The target is the hydrogenase maturation protease from Microbulbifer.

Target sequence: MTAWTIISLGNRFRGDDAAGPYVLDCLKCAAGKQLACIENGGDMPQLLEDWKHRRVILIDALMDDCRPAGTLLRFDGLRQAIPASLCQTSSHGLNLGEAIELGRILDALPRQLTVYAICGADFGTGTPLSPSVRATADTIAQEVLTRYVMEEGGPQCTNNP

Starting binder sequence: QKYKISKEDFKKIAKILIKNSGHFGEDLKFIIRIYREYRDNGFSRSLSKENYKRVLKIEKEIE

Predicted starting complex, target first:
């Protein structure tokens, strides 16, 4: 009965920062309006309200000079410390780790938080999604549909060939 | 007792800073970092005098 809420962070108009919004577009196309999707462009008060006490899948782009563009990091946002070097942003906003810690300060955490962070290469205004980032975003969309939407809709998990 | 900030005071400050994060972004990051250190020490340690003064300066700026 408890549905997952899918939240994207990032600015749809800033290159690879659009990875999350792109994933949400794919999910809405495949699952229609029955999937709870929220696009957040960096509004931290709104993010805390949207995720509080919910089961949340969060999709965000990450700037990391040490990893190739398109690299996917998956983790439990409530149980794992996020090293600053993995969650740095180049902008004036909070990185993901800081947003989660802010939720701890404010007693405004989700019940569950699964994070998909995609390493991006180009965050320029008006640039398109990098091909490798887009490919990873497509993979994330399929994984979310398979593991979190269809599995919650039924008790059966069939991965048999 | 000296150089301590209550959990409730941290929360009040953070609520105001997050609403103005475009203007107070560095102060918000400082508060997040200090709170984490304070929490990791069981909420029992005093802040350094310098960190305490910075928290008070932030409180004044957001009033």
């Amino acid at each position: 009965m408890t549905a997952w809420t899918i939240i994207s962070l990032g600015n749809r108009f800033r290159g690879d920062d659009a990875a999350g919004p792109y994933v949400l577009d794919c999910l809405k196309c495949a699952a229609g309006k029955q999937l709870a999707c929220i696009e957040n462009g960096g509004d931290m008060p709104q993010l805390l309200e949207d995720w509080k006490h919910r089961r949340v899948i969060l999709i965000d782009a990450l700037m990391d000079d040490c990893r190739p563009a398109g690299t996917l990091l998956r983790f439990d946002g409530l149980r794992q410390a996020i090293p600053a070097s993995l969650c740095q942003t180049s902008s004036h906003g909070l990185n993901l780790g800081e947003a989660i810690e802010l939720g701890r300060i404010l007693d405004a955490l989700p019940r569950q938080l699964t994070v998909y962070a995609i390493c991006g290469a180009d965050f320029g205004t008006g640039t398109p999604l990098s091909p490798s980032v887009r490919a990873t975003a497509d993979t994330i969309a399929q994984e979310v549909l398979t593991r979190y939407v269809m599995e919650e809709g039924g008790p059966q998990c069939t991965n048999n060939p | 007792q000296k150089y301590k900030i209550s959990k409730e005071d941290f929360k009040k400050i953070a609520k105001i800073l997050i609403k103005n994060s475009g203007h107070f972004g560095e102060d918000l990051k400082f508060i997040i970092r200090i709170y984490r250190e304070y929490r990791d020490n069981g909420f029992s340690r005093s802040l350094s005098k310098e960190n305490y003064k910075r928290v008070l300066k932030i409180e004044k700026e957001i009033e």

All structures and binding effects here are computed rather than measured, and may be mistaken.

## Trial 1: G25L

G25, in the binder's second helix, has no steady contact with the target. Does the G25L variant have less predicted affinity than the starting design?

No, it is predicted to have more. L25 rests against target G93 and L94, so the gain probably comes from covering this loop with a nonpolar side chain. Elsewhere, binder Y35 reaches target E101, binder I18 leaves target L48, and binder K29 loses its salt bridge to target E98. This variant becomes the current lead.

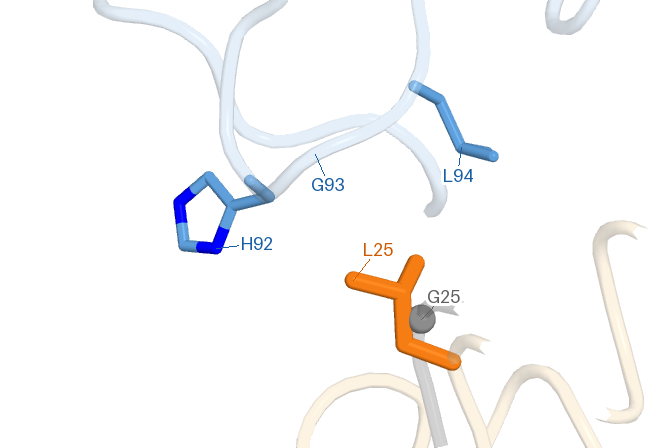
G25L beside target H92, G93 and L94, with the old side chain in gray, the new one in orange and target residues in blue. Here and below, any dashes link polar atoms that lie close in one sampled model; the text follows the consensus of the predictions, so the two can differ.

## Trial 2: R36K

Binder R36, in helix 2, lies against target E101. Is the R36K version a better binder than the current lead?

No, they are predicted to be on par. K36 still meets E101, although binder Y35 no longer does. Lysine is also long and positive, which may explain the even trade. The mutation is not kept.

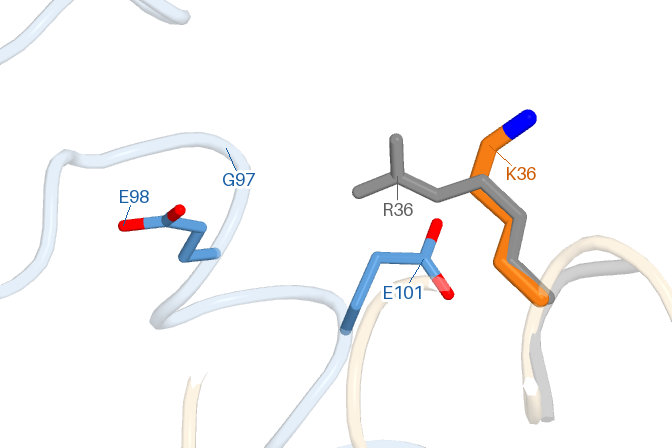
R36K with target G97, E98 and E101.

## Trial 3: F10Y and Y35I

Binder F10, in helix 1, grazes target I105, while binder Y35, in helix 2, leans on target E101 and I105. Would F10Y with Y35I compromise the binder's hold?

Yes, the predicted hold is far weaker, and the binder cannot be placed reliably. An added hydroxyl at 10 or a lost ring at 35 could disturb packing, but their effects cannot be separated. Both are dropped.

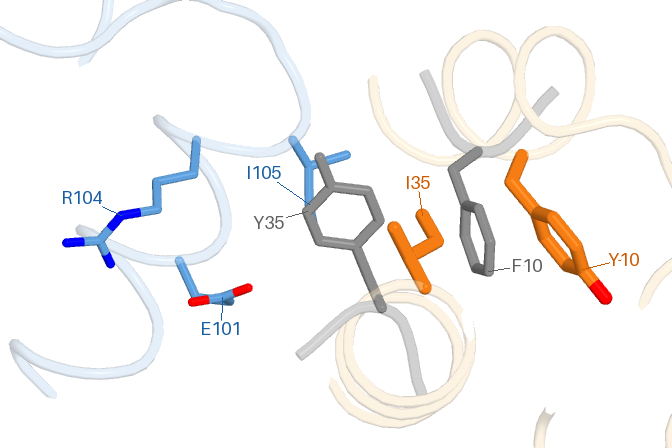
Y35I and F10Y with target E101, R104 and I105.

## Trial 4: L28M and R36N

In binder helix 2, L28 touches target L94 and L102, and R36 touches target E101. What would you expect from L28M with R36N?

Expect weaker binding, probably. M28 meets the same leucines, N36 hydrogen-bonds to E101, binder I18 regains target L48, and binder Y35 loses E101. These contacts do not clearly explain the decline. Methionine's flexibility or the loss of positive charge beside a glutamate might contribute. The current lead stands.

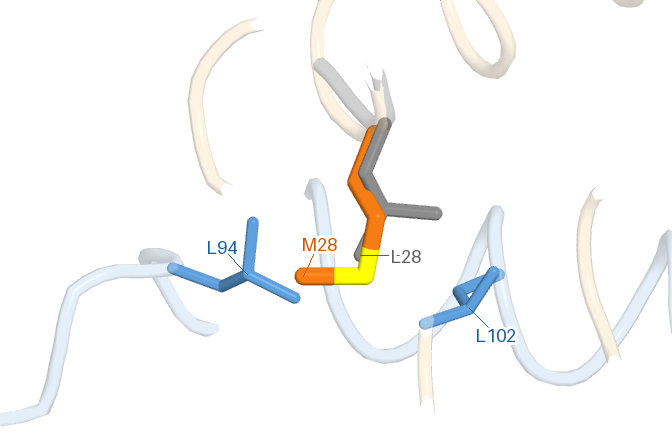
L28M with target L94 and L102.

## Trial 5: A14F and R36Y

Binder A14, in helix 1, sits against target L106, and binder R36 against target E101. Does a variant with A14F and R36Y retain less affinity than the current lead?

Yes, it is predicted to retain far less, and no dependable bound arrangement emerges. Phenylalanine may be too large for alanine's space, while tyrosine removes a charge that complements E101. Either could be responsible, and neither is kept.

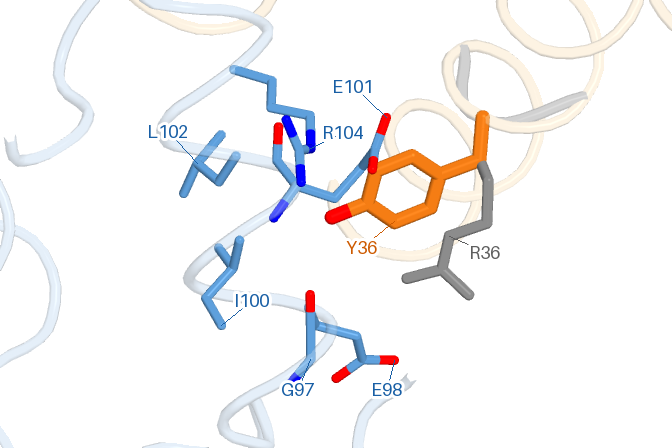
R36Y laid onto the earlier design's pose, with target residues including E98, E101 and R104.

## Trial 6: I31L

Binder I31, in helix 2, only brushes target I105. Does I31L make a better binder than the current lead?

No, the two are modelled as about equal. L31 makes no lasting target contact. Leucine matches isoleucine in size and nonpolar character, which seems sufficient here. The current lead keeps I31.

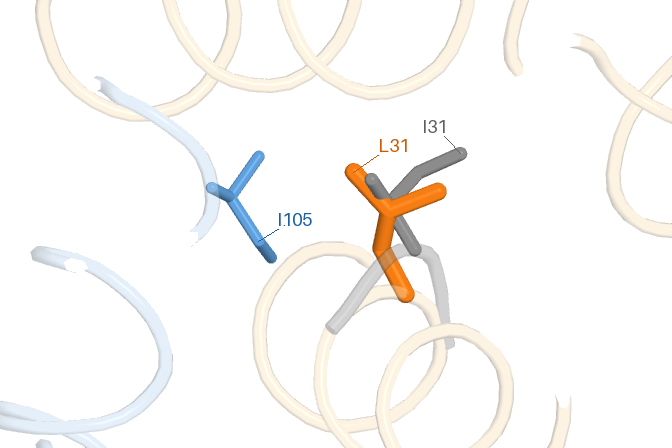
I31L near target I105.

## Trial 7: F10M and L25K

Binder F10 lightly touches target I105, and binder L25 covers target G93 and L94. Would F10M with L25K loosen the binder's grip?

Yes, the predicted loss is large, and the binder's position becomes uncertain. Lysine puts a charge where leucine made a nonpolar contact, a plausible cost, though losing the ring at 10 may also matter. Both mutations are set aside.

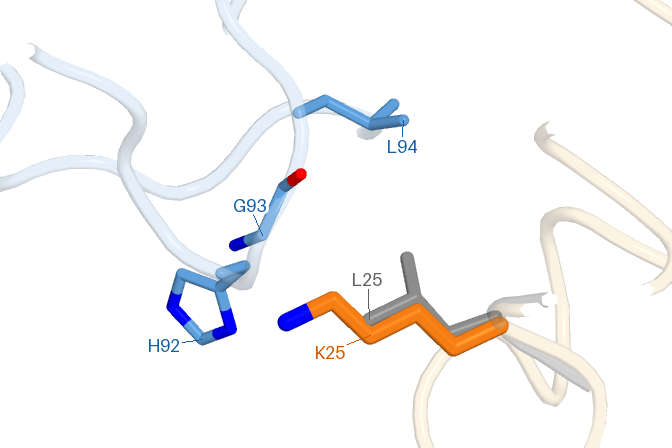
L25K laid onto the earlier design's pose, with target H92, G93 and L94.

## Trial 8: I31Y

Binder I31 sits at the edge of the interface, just reaching target I105. What would you expect if I31Y were applied?

Expect much weaker binding. Y31 has no steady target contact, so direct contacts do not account for the drop. Since leucine is tolerated here, the larger, more polar tyrosine may upset the binder's own packing. It is not kept.

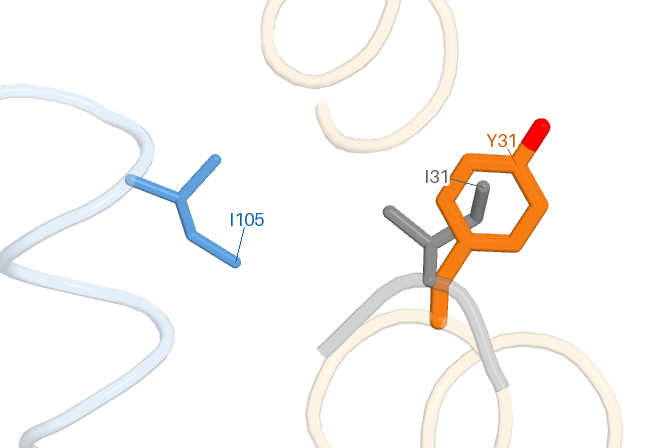
I31Y near target I105.

## Trial 9: A14D and K29E

Binder A14 touches target L106. Binder K29, in helix 2, hydrogen-bonds to the backbone of target G93 and lies along target L94 and E98. Does affinity fall with A14D and K29E?

Yes, predicted affinity falls steeply, with no trustworthy placement of the binder. Aspartate would put a charge against L106, while glutamate would give up lysine's hydrogen bond donor and could repel E98. The share of each is unknown, and both are discarded.

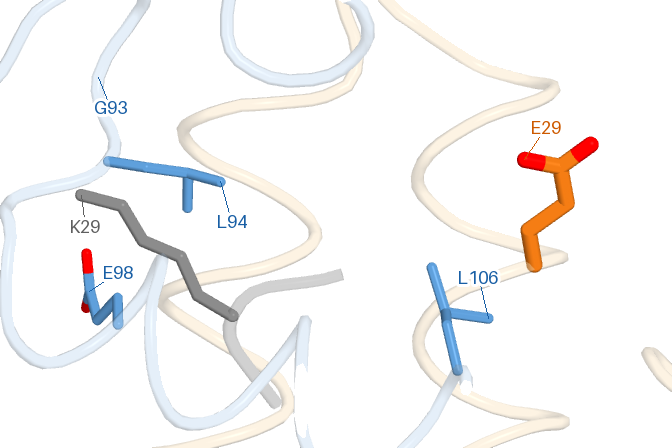
K29E laid onto the earlier design's pose, with target G93, L94, E98 and L106.

## Trial 10: K15L and S21M

Binder K15, in helix 1, rests on target L106, while binder S21, in helix 2, has no steady target partner. Is the version with K15L and S21M a better binder than the current lead?

Yes, it is predicted to be the better binder. L15 keeps the L106 contact, and M21 reaches target P45 and L94. Methionine probably buries more nonpolar surface, and leucine may suit L106 better than lysine does, but neither is tested alone. Both join G25L in the current lead.

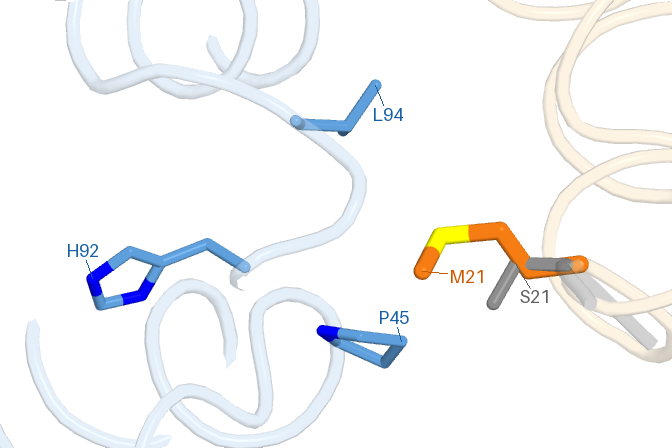
S21M with target P45, H92 and L94.

## Trial 11: I18W and R36Y

Binder I18, in helix 1, fits against target P45 and L102, and binder R36 meets target E101. Would I18W with R36Y compromise the hold?

Yes, it is predicted to weaken greatly. W18 adds target L48 and L106 to its partners, Y36 stays on E101, and binder K11 gains target I105. However, binder M21, I32 and Y35 lose target P45, L94 and E101, respectively. Tryptophan's bulk may push these residues out of place, though R36Y could also contribute. Neither is carried forward.

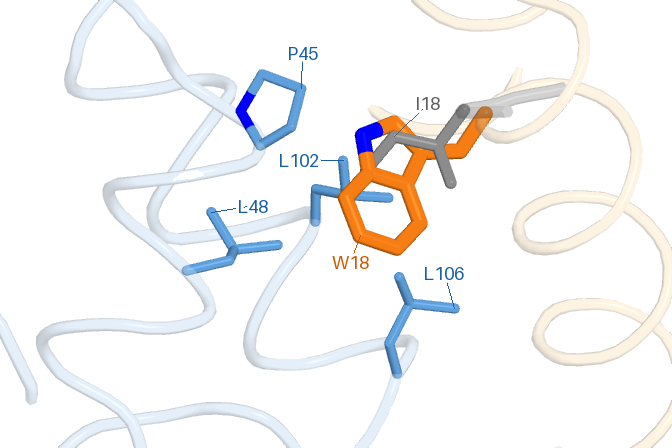
I18W with target P45, L48, L102 and L106.

## Trial 12: R36K and N41K

Binder R36 contacts target E101, whereas N41, further along the same helix, has no regular target contact. What would you expect from R36K with N41K?

Expect roughly unchanged binding. K36 stays against E101, binder Y35 slips off it, and K41 finds no partner. The added charge is probably too far from the target to matter. The current lead is unchanged.

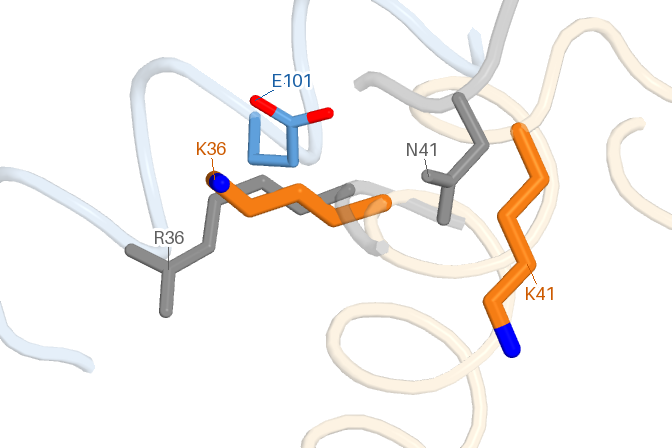
R36K and N41K with target E101.

## Trial 13: F24Y

Binder F24, in helix 2, makes no consistent contact with the target. Does the F24Y variant retain less affinity than the current lead?

No, its predicted affinity is about the same. Y24 also stays clear of the target, and the retained ring probably preserves any packing within the binder. The mutation is not adopted.

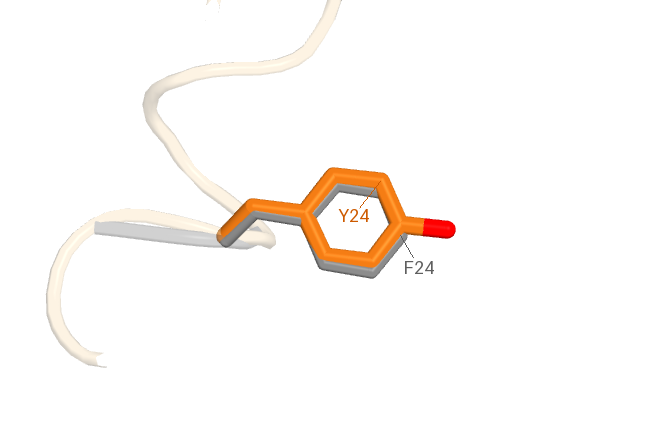
F24Y, with no target residue close enough to draw.

## Trial 14: K7R and H23K

Neither binder K7, in helix 1, nor binder H23, in helix 2, steadily engages the target. Do K7R and H23K make a better binder?

No, the variant is predicted to be level with the current lead. R7 and K23 form no lasting target contacts, so their charges seem to have little to act on. Neither is kept.

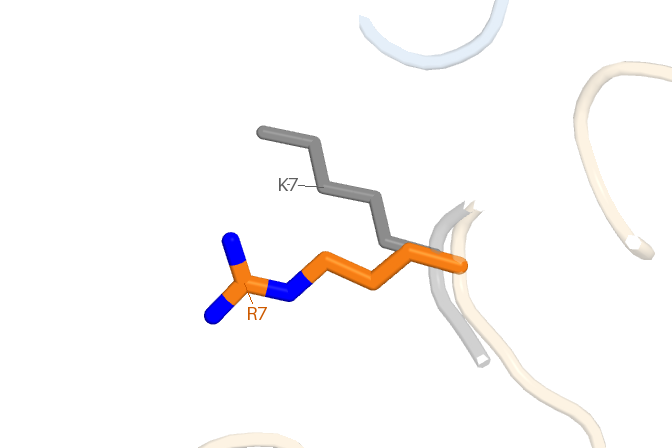
K7R, with no target residue near enough to show.

## Trial 15: I31Y

Binder I31 still skims target I105 in the current lead, which now includes L15 and M21. Would I31Y compromise the hold in this setting?

Yes, the modelled hold is much weaker. Y31 has no stable target partner, binder M21 loses target P45, and binder Y35 loses target E101. Together with trial 8, this suggests that tyrosine disturbs how helix 2 sits. I31 stays.

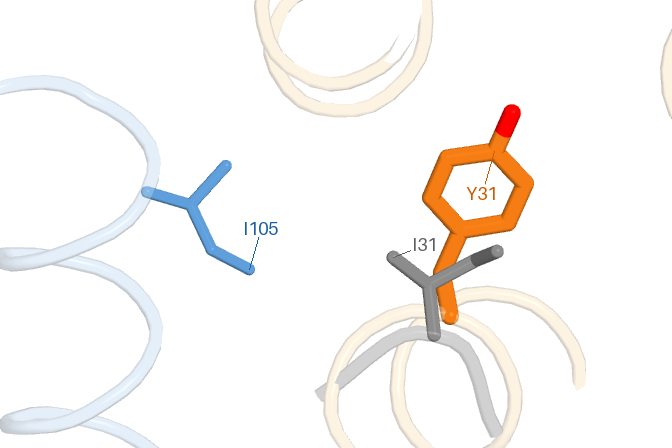
I31Y beside target I105.

## Trial 16: M21K and L25P

Binder M21 lies on target P45 and L94, and binder L25 on target G93 and L94. What would you expect from M21K with L25P?

Expect far weaker binding. K21 has no steady target contact, P25 only grazes target H92, and binder Y35 loses target E101. Lysine probably suits the nonpolar patch poorly, and proline, which lacks a backbone amide hydrogen, may distort the helix. Their separate costs are unknown, and both are dropped.

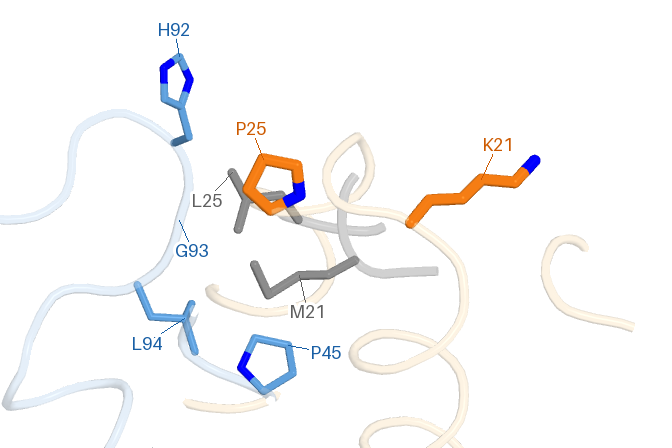
L25P and M21K with target P45, H92, G93 and L94.

## Trial 17: R36K and R54K

Binder R36 rests against target E101, while binder R54, in helix 3, lies outside the interface. Does a variant with R36K and R54K have less affinity than the current lead?

No, the computed affinity is much the same. K36 maintains the E101 contact and K54 makes none. Both swaps preserve charge, which probably explains the result. The current lead stands.

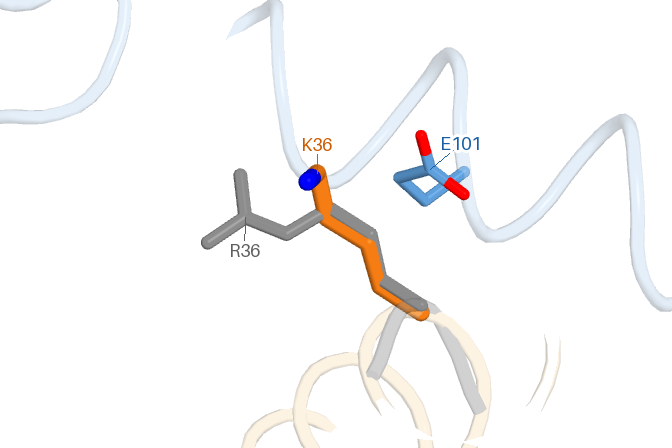
R36K beside target E101.

## Trial 18: I16K and K53E

Binder I16, in helix 1, and binder K53, in helix 3, have no steady target partners. Would I16K with K53E weaken the hold?

That is unlikely, as the predicted hold stays about the same. Neither new side chain engages the target, which may be why even these large chemical changes are tolerated. They are not carried forward.

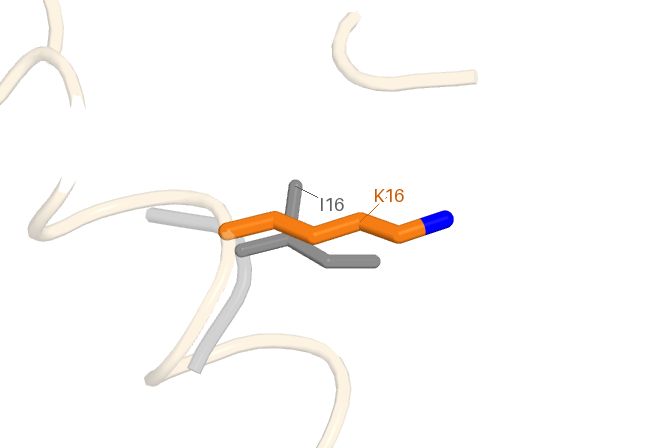
I16K, with no target residue within drawing range.

## Trial 19: R36K and E61L

Binder R36 touches target E101, and binder E61, in helix 3, has no lasting target contact. Is the version with R36K and E61L a better binder than the current lead?

No, they are predicted to be on par. K36 again meets E101, while L61 stays off the target and so presumably buries none of its surface. Neither mutation is kept.

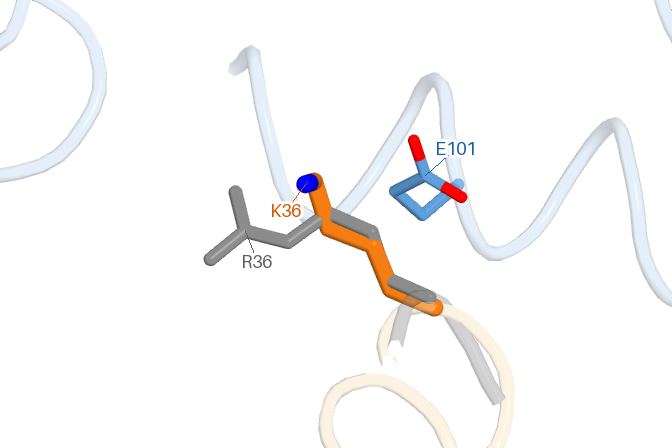
R36K next to target E101.

## The final design

The best design overall is the one from trial 10, carrying G25L, K15L and S21M. It is predicted to bind far better than the starting design, and its interface is modelled with confidence.

Final binder sequence: QKYKISKEDFKKIALILIKNMGHFLEDLKFIIRIYREYRDNGFSRSLSKENYKRVLKIEKEIE

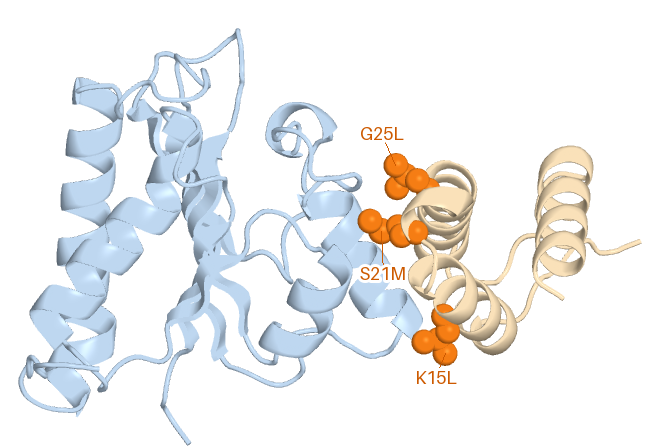
The whole final complex, with the target in pale blue, the binder in pale orange and the side chains changed by K15L, S21M and G25L as orange spheres.

## What this target wants from a binder

The predictions favor a nonpolar face on binder helices 1 and 2, covering target P45, L94, L102, I105 and L106. Binder L15, I18, M21, L25, L28 and I32 supply medium-sized nonpolar side chains, and Y35 adds a ring against target E101 and I105. The clearest evidence is for leucine at binder position 25, which helps on its own. L15 and M21 are supported as a pair, and the rest mainly by their modelled contacts.

Around this patch, the favored design sets positive side chains beside the target's acidic ones. Binder K11 and R39 form salt bridges with target D107 and E101, respectively, and binder K29 lies along target E98 while hydrogen-bonding to the backbone of target G93. Binder position 36 does about equally well with arginine or lysine.

The predictions argue against tyrosine at binder position 31, even though that site hardly meets the target. They also disfavor variants with a large ring at 14, 18 or 36, a charge at 14, 21 or 25, glutamate at 29, proline at 25, replacements of F10 or Y35, or L28M with R36N, although all of these come from paired mutations and none is isolated as the cause. The changes tried outside the interface, at binder positions 7, 16, 23, 24, 41, 53, 54 and 61, leave predicted binding about where it was.